# Side-chain swaps in a minibinder against a bacterial MaoC-like protein

The target was a bacterial MaoC-like domain-containing protein: MRSPYFDDLKVGDIFKTPGVTITDEAIIDFSLKYDPQYFHMDREAAQKSIFGGLVASGFQILALGFRLTFDSGLLVNNLGGNAADEVRWVKTVKAMETISVVAEVVELKPLASKPDRGMVKFKYTIVNQAGEPVTTYILTQFFKRRVETAA

The starting design was an 80-residue minibinder: RVIEFGPDSMRDLVENFARLTARSDNPDAVAIFRRNMQSILDRLRTSPDSPLTPEEIEELAAFVRSQLARVVRERAARAQ

The two are predicted to dock like this:
């Protein structure tokens, strides 16, 4: 499918991205920069955590989910967003797991005052290799319209 | 309906980057475009569940090269 404009979207449309496999090195590299909690950095110490082993930062999973969505071409006509709502980390992600994104259109709103764009709410579900949700969130994003208002 | 992205949406992504690069006043825009495109291609080549076949990945790479050549020509013409 071609990258959608606002006018190509319908509530209930579901988009699926390719996956990425997450390595120990990637987990540690992200955590050194952004989330240096011990269960994200020290494989041996993490065994004693509530997670029972080394797990990826929830923030890393959000960032990768966005990168997968971006690289898929879904966001080519996206002008930006202004909200992330109902972020839930529902399952941990360990090294050598593969994640991908399922994006569902849950709301569409034309903007009368800005006829060149419309508001889209996507519900994103990041799933692991078994199809199990690991993270869910809703983004409010603004997409270009294909059709200019004719005078 | 359920939609999986593949070569068409990825070509749209590449074309959009090329269009922005062609119009940019940043003297480093072409180098940034090259780096971004290489990053995307590298991820596709190393993904265990890539949505593109090796042939489709190489077709996308050829498209990237053609877009780069066009961007360089357009920027040179604009600088005249």
């Amino acid at each position: 499918m071609r990258s959608p404009y606002f006018d190509d979207l319908k509530v209930g449309d579901i988009f699926k991205t390719p996956g990425v496999t997450i390595t120990d090195e990637a987990i540690i590299d992200f955590s050194l920069k952004y989330d240096p909690q011990y269960f994200h950095m020290d494989r041996e110490a993490a065994q004693k955590s509530i997670f029972g082993g080394l797990v990826a930062s929830g923030f890393q999973i959000l960032a990768l989910g966005f990168r997968l969505t971006f690289d898929s071409g879904l966001l080519v006509n996206n002008l930006g967003g202004n909200a992330a709502d109902e972020v839930r980390w529902v399952k941990t992600v360990k090294a050598m797991e593969t994640i991908s994104v399922v994006a569902e259109v849950v709301e569409l709103k034309p903007l009368a005052s800005k006829p060149d764009r419309g508001m889209v709410k996507f519900k994103y579900t990041i799933v692991n290799q078994a199809g199990e949700p690991v993270t869910t969130y809703i983004l409010t994003q603004f997409f270009k319209r294909r059709v200019e208002t004719a005078a | 309906r359920v939609i999986e992205f593949g070569p068409d949406s990825m070509r749209d992504l590449v074309e959009n980057f090329a269009r922005l690069t062609a119009r940019s006043d940043n003297p480093d825009a072409v180098a940034i475009f090259r780096r971004n495109m290489q990053s995307i291609l590298d991820r596709l080549r190393t993904s265990p569940d890539s949505p593109l076949t090796p042939e489709e990945i190489e077709e996308l790479a050829a498209f990237v090269r053609s877009q780069l050549a066009r961007v360089v020509r357009e920027r040179a013409a604009r600088a005249q």

The site spanned the target's N-terminus, a strand from Gly12 to Lys16, the following loop around Pro18, and a helix and loop from Arg67 to Val76. The binder's N-terminal segment lay along the strand, while its first helix reached from target Arg2 to Phe70 and Val76. Its second helix faced target Arg67 and Asp71, and the loop after it met Pro18 and Gly19.

Nothing here was measured: the structures and effects on binding are a prediction model's estimates, presumably reasonable ones.

## 1. Arg43→Met + Pro51→Ile

With Arg43→Met + Pro51→Ile, the design was predicted to bind better and became the current lead. Binder Arg43 had formed a salt bridge with target Asp71 but sat near the like charge of Arg67. Methionine gave up both and rested against target Pro18 and Asp71, while Ile51 kept proline's contact with Pro18 and added Ser72. Less repulsion and more nonpolar contact may have helped, but neither swap can be credited alone.

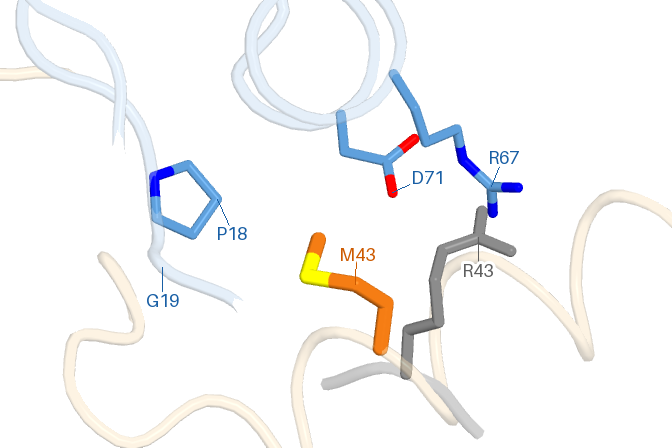
Arg43→Met near target Pro18, Arg67 and Asp71, with the old side chain gray, the new one orange and target residues blue. Each close-up shows one of several predicted models, with close polar atoms joined by dashes; a bond that most other predictions lack is treated as absent in the text.

## 2. Ile3→Arg + Ser39→Thr

Predicted affinity decreased sharply with Ile3→Arg + Ser39→Thr, and the pair was dropped. Arg3 kept isoleucine's contacts, adding a salt bridge to target Asp13 and a hydrogen bond to the backbone of target Asp8. In the second helix, Thr39 lost serine's hydrogen bond to target Arg67. Either that loss or the cost of partly burying a charge could have outweighed the new bonds.

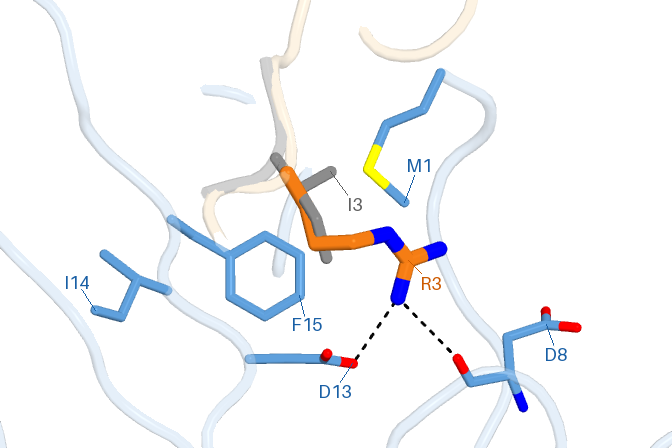
Ile3→Arg beside target Met1, Asp8, Asp13 and Phe15.

## 3. Phe17→Gln

Phe17→Gln, in the first helix, ranked higher and was carried forward. The phenylalanine ring had lain against target Phe70, which glutamine only grazed. A polar side chain may suit a partly exposed position, but the contacts do not explain the gain.

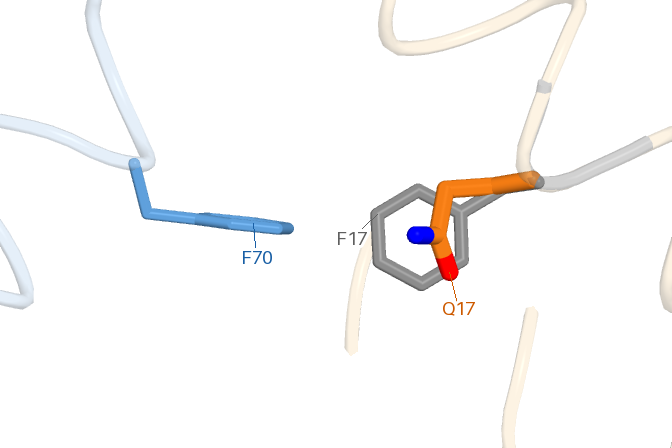
Phe17→Gln beside target Phe70.

## 4. Met10→Phe

Met10→Phe made the design much less likely to bind, by the model, so methionine stayed. From the first helix, the ring retained the contacts with target Asp71 and Ser72 and also reached Pro18. However, binder Glu4 lost its backbone hydrogen bond to target Met1, and Val2 left target Ile14. A rigid ring may have fitted less easily than flexible methionine.

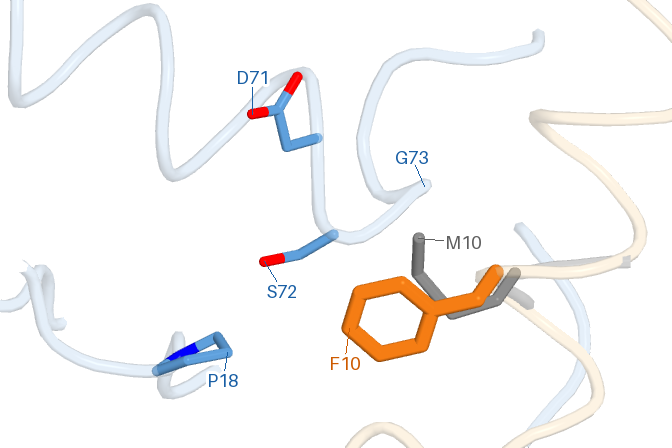
Met10→Phe with target Pro18, Asp71 and Ser72.

## 5. Phe5→Leu

Predicted affinity increased with Phe5→Leu, which joined the current lead. In the N-terminal segment, leucine still nestled against target Phe15, Ser72 and Leu74, though it no longer reached Pro4. Binder Ser9 gained contact with target Gly73, and Ile51 with target Thr17. The smaller hydrophobic side chain perhaps let the surrounding interface settle closer.

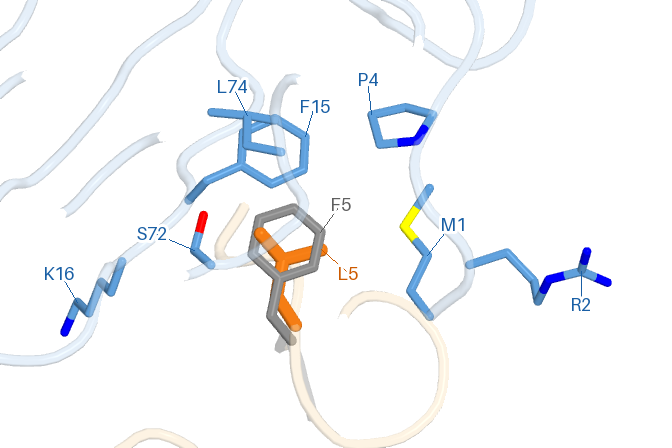
Phe5→Leu among target Pro4, Phe15, Ser72 and Leu74.

## 6. Leu5→Asn

The Leu5→Asn variant was predicted to bind far worse and was discarded. Asparagine lost target Leu74 and only brushed Phe15, Lys16 and Ser72, while the hydrogen bond from binder Ser39 to target Arg67 disappeared. Because asparagine is close to leucine in size, its polar amide was the likely mismatch with this hydrophobic patch.

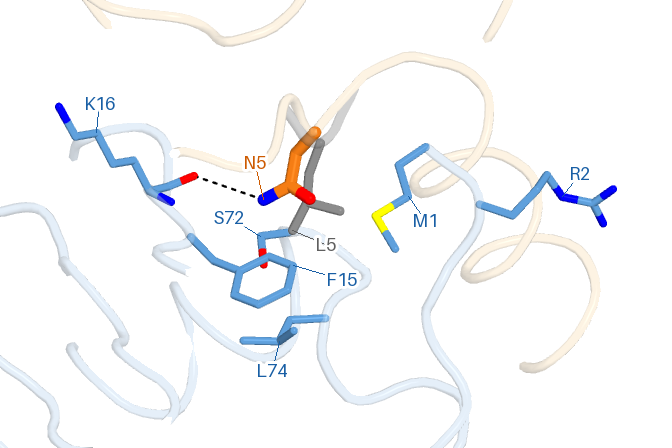
Leu5→Asn with target Phe15, Lys16, Ser72 and Leu74.

## 7. Pro48→Leu

Pro48→Leu ranked far lower, leaving the current lead unchanged. Proline, in the loop after the second helix, had rested on target Thr98, whereas leucine made only glancing contact with Thr98 and Thr21. Proline restricts the backbone, so its removal may have loosened a loop shaped to fit the target.

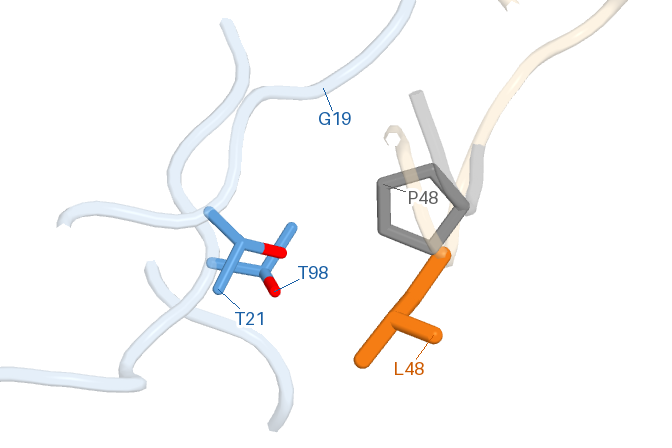
Pro48→Leu near target Gly19, Thr21 and Thr98.

## 8. Asp8→Glu

Predicted affinity was essentially unchanged by Asp8→Glu in the binder's first helix, and aspartate was retained. The longer side chain stayed against target Arg2 and also reached Met1, hydrogen bonding to its backbone. These additions brought no evident benefit, possibly because ordering a more flexible side chain has its own cost.

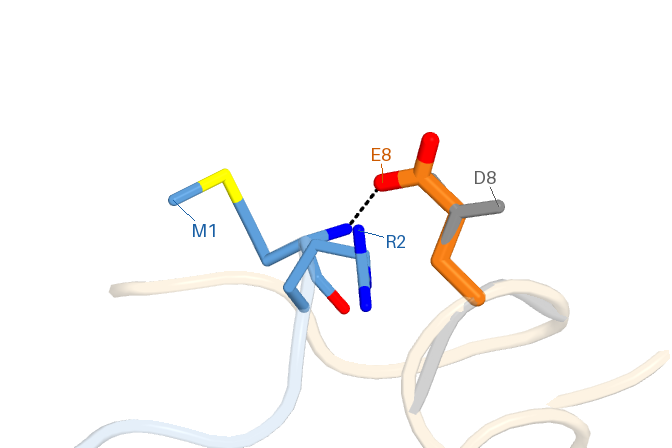
Binder Asp8→Glu beside target Met1 and Arg2.

## 9. Leu5→Tyr

With Leu5→Tyr, predicted affinity was much lower, and leucine stayed. Tyrosine kept target Ser72 but exchanged Phe15 and Leu74 for Thr17 and Pro18. Binder residues 3 and 5 both gained backbone hydrogen bonds to target Lys16. These apparently could not make up for leaving the hydrophobic patch, which may not accommodate a hydroxyl-bearing ring.

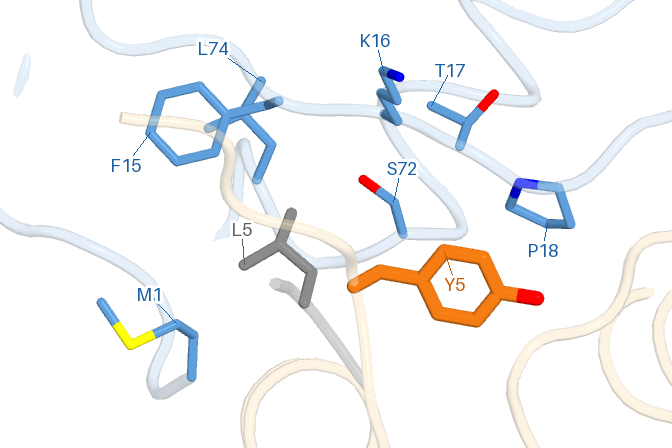
Leu5→Tyr among target Phe15, Lys16, Thr17, Pro18 and Leu74.

## 10. Leu13→Phe + Arg34→Gln

The design carrying Leu13→Phe + Arg34→Gln was far less likely to bind, by the model, and was set aside. Leu13 had sat against target Phe70 and Val76, while Arg34, in the second helix, had no consistent target contact. The variant could not be placed reliably on the target, so its contacts are unknown. Crowding at position 13 is plausible, but this step did not separate the swaps.

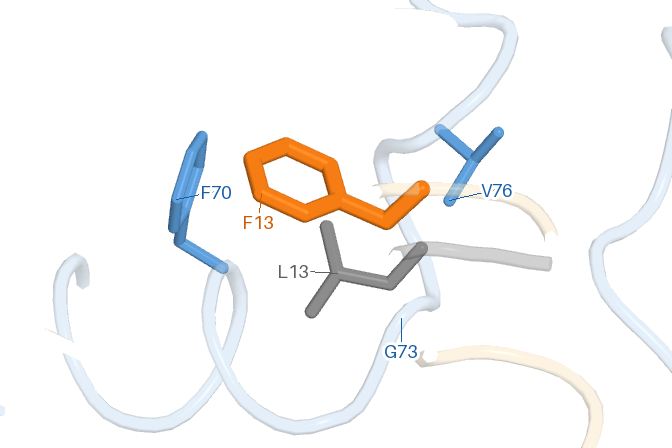
Leu13→Phe with target Phe70, Gly73 and Val76.

## 11. Leu13→His

Leu13→His was predicted to bind worse and was not kept. From the first helix, histidine touched target Phe70, Asp71 and Gly73 and hydrogen bonded to the Phe70 backbone, but it lost Val76. An aliphatic side chain spanning Phe70 and Val76 seems to have been worth more than the new polar bond.

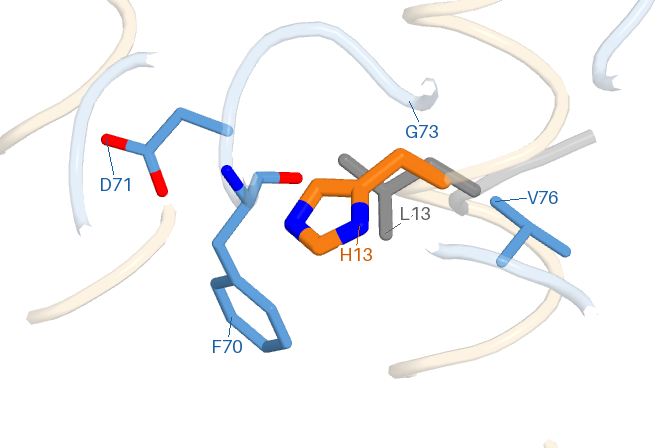
Leu13→His beside target Phe70, Asp71, Gly73 and Val76.

## 12. Leu5→Val

A large decrease in predicted affinity followed Leu5→Val, and the current lead stood. Valine held target Phe15 and Ser72 and gained a backbone hydrogen bond to Lys16, but fell short of Leu74. Asparagine and tyrosine had also missed Leu74, whereas phenylalanine and leucine reached it, suggesting that reach and shape mattered along with hydrophobicity.

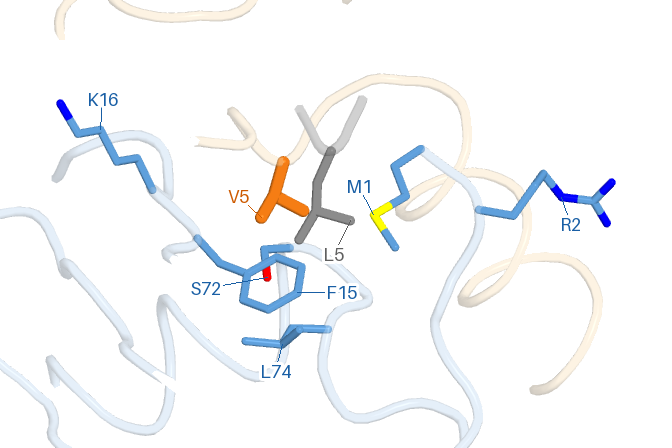
Leu5→Val with target Phe15, Lys16, Ser72 and Leu74.

## 13. Pro7→Leu

Pro7→Leu ranked lower and was dropped. Neither residue made lasting contact with the target, so direct contacts do not explain the result. Proline may have helped set the start of the first helix, which would fit the loss of the nearby backbone bond between binder Glu4 and target Met1.

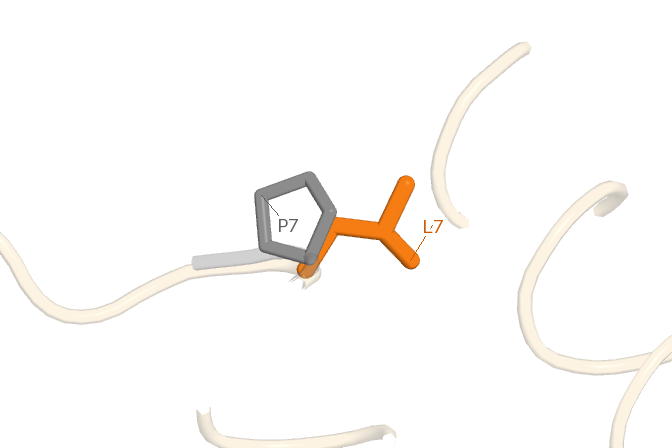
Pro7→Leu, with no target residue close enough to be drawn.

## 14. Asp12→His

Predicted affinity was lower with Asp12→His, so aspartate remained in the first helix. Histidine preserved the contacts with target Arg2 and Ser3, including the hydrogen bond to the Ser3 backbone, and added Val76. It lost the salt bridge to Arg2, however. Binder Glu15 formed one instead, but this was apparently no substitute for a negative charge at position 12.

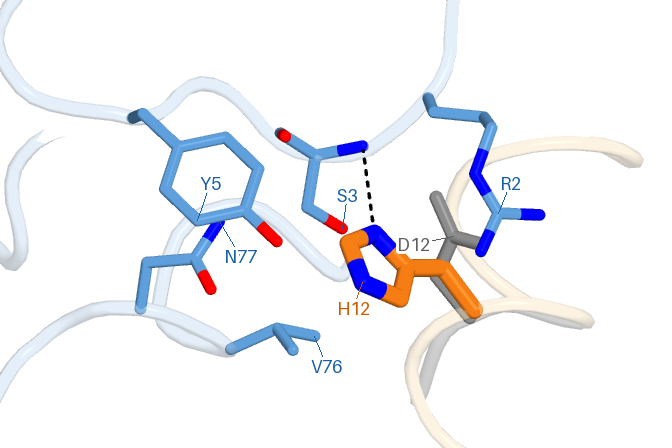
Asp12→His near target Arg2, Ser3 and Val76.

## 15. Ile40→Ala

Ile40→Ala left the design less likely to bind, by the model, and was not adopted. Isoleucine had only skimmed target Arg67, Phe70 and Asp71, and alanine no longer reached Phe70. Contacts also shifted at the binder's N-terminus, so the larger side chain may have supported the overall fit from its place in the second helix.

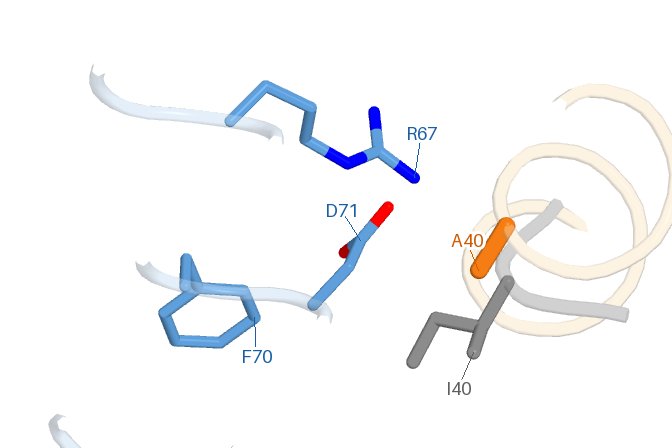
Ile40→Ala facing target Arg67, Phe70 and Asp71.

## 16. Ser50→Ile

The loop swap Ser50→Ile was predicted to bind much worse, and serine was kept. Serine had lightly touched target Pro18, while isoleucine made similarly faint contact with Gly19 and Thr98. Farther away, binder Asp8 lost target Arg2 and Glu4 lost its bond to target Met1. A bulky, branched residue may have reshaped the loop and shifted the binder.

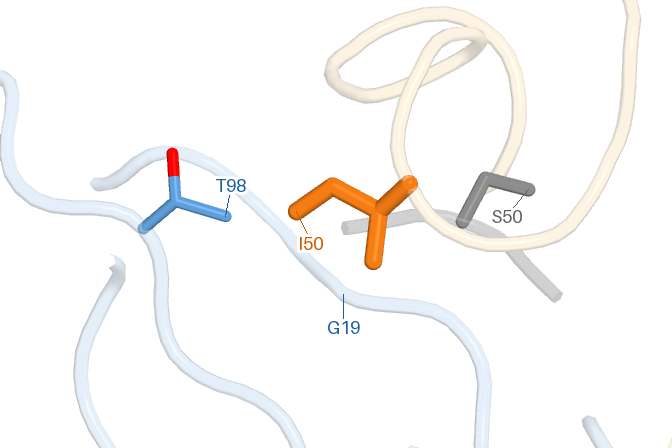
Ser50→Ile near target Gly19 and Thr98, with the old binder laid onto the new pose.

## 17. Ile3→Arg + Met10→Phe

Together, Ile3→Arg + Met10→Phe ranked lower, and neither was retained. Arg3 again formed a salt bridge with target Asp13, and Phe10 again reached target Pro18. Meanwhile, binder Leu5 lost target Ser72 and Leu74, a plausible source of the penalty. The decline was milder than for Met10→Phe alone, but the current lead had changed since step 4, so this did not show a rescue by arginine.

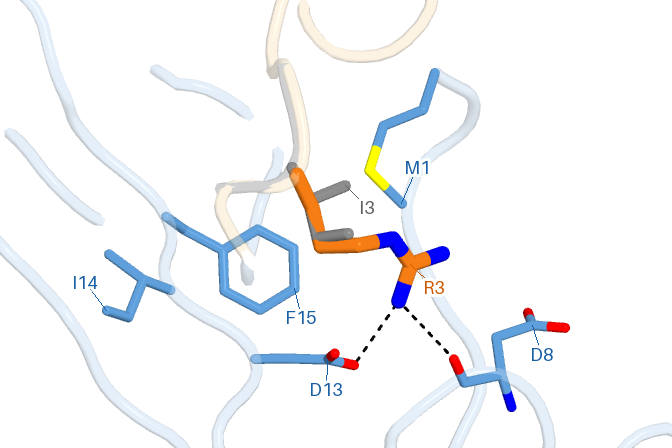
Ile3→Arg with target Met1, Asp8, Asp13 and Phe15.

## 18. Pro48→Gln

Predicted affinity decreased with Pro48→Gln, and proline stayed. Glutamine maintained the contact with target Thr98, and its penalty was smaller than that of leucine, which had weakened it. Both results fit the inference that proline supplied a useful contact as well as a useful loop shape.

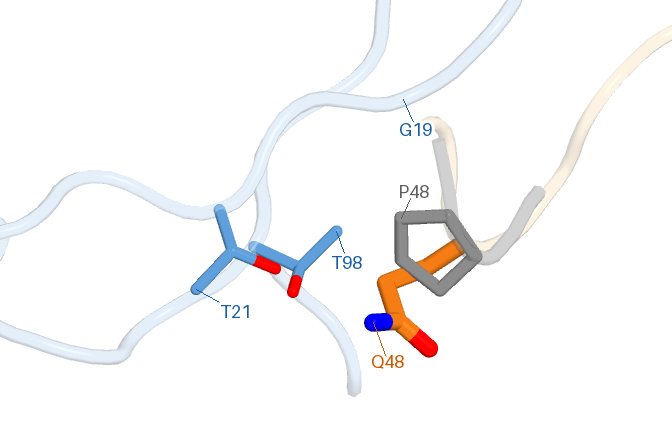
Pro48→Gln near target Gly19, Thr21 and Thr98.

## The final design and what the predictions favor

The best design carried Phe5→Leu + Phe17→Gln + Arg43→Met + Pro51→Ile: RVIELGPDSMRDLVENQARLTARSDNPDAVAIFRRNMQSILDMLRTSPDSILTPEEIEELAAFVRSQLARVVRERAARAQ

It ranked far higher than the starting design, and its interface was predicted with confidence.

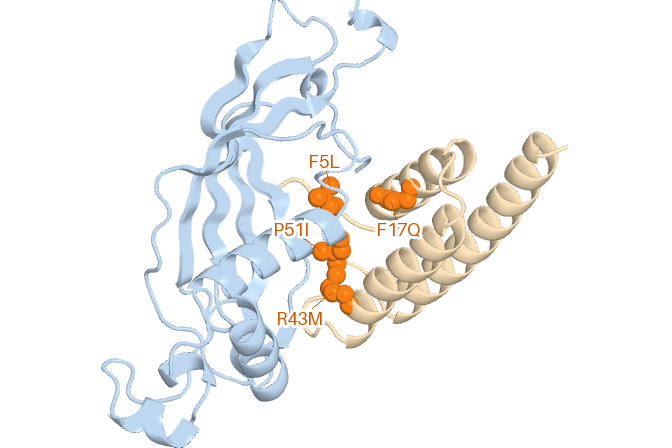
The final complex, with the target pale blue, the binder pale orange and side chains that differ from the start as orange spheres.

The predictions favored a binder whose N-terminal backbone paired with target Gly12, Ile14 and Met1, supported by well-fitted aliphatic side chains. Leucine was the best residue tried at position 5, against target Phe15, Ser72 and Leu74, and at position 13, against Phe70 and Val76. Methionine suited position 10, and Met43 and Ile51 were favored as a pair around target Pro18, Asp71 and Ser72.

Among the polar positions, the model preferred aspartate at 12, opposite target Arg2, accepted either acid at 8, and ranked glutamine above phenylalanine at 17. It also favored keeping binder Pro7, Ile40, Pro48 and Ser50, despite their limited or absent target contacts. Ile3 and Ser39 were never changed alone, so their separate roles remained uncertain.

The changes to avoid, by these predictions, were polar, shorter or aromatic residues at position 5, rings at 10 and 13, and bulk at 50. New hydrogen bonds and salt bridges did not raise predicted affinity in designs that gave up established hydrophobic contact with target Leu74 or Val76.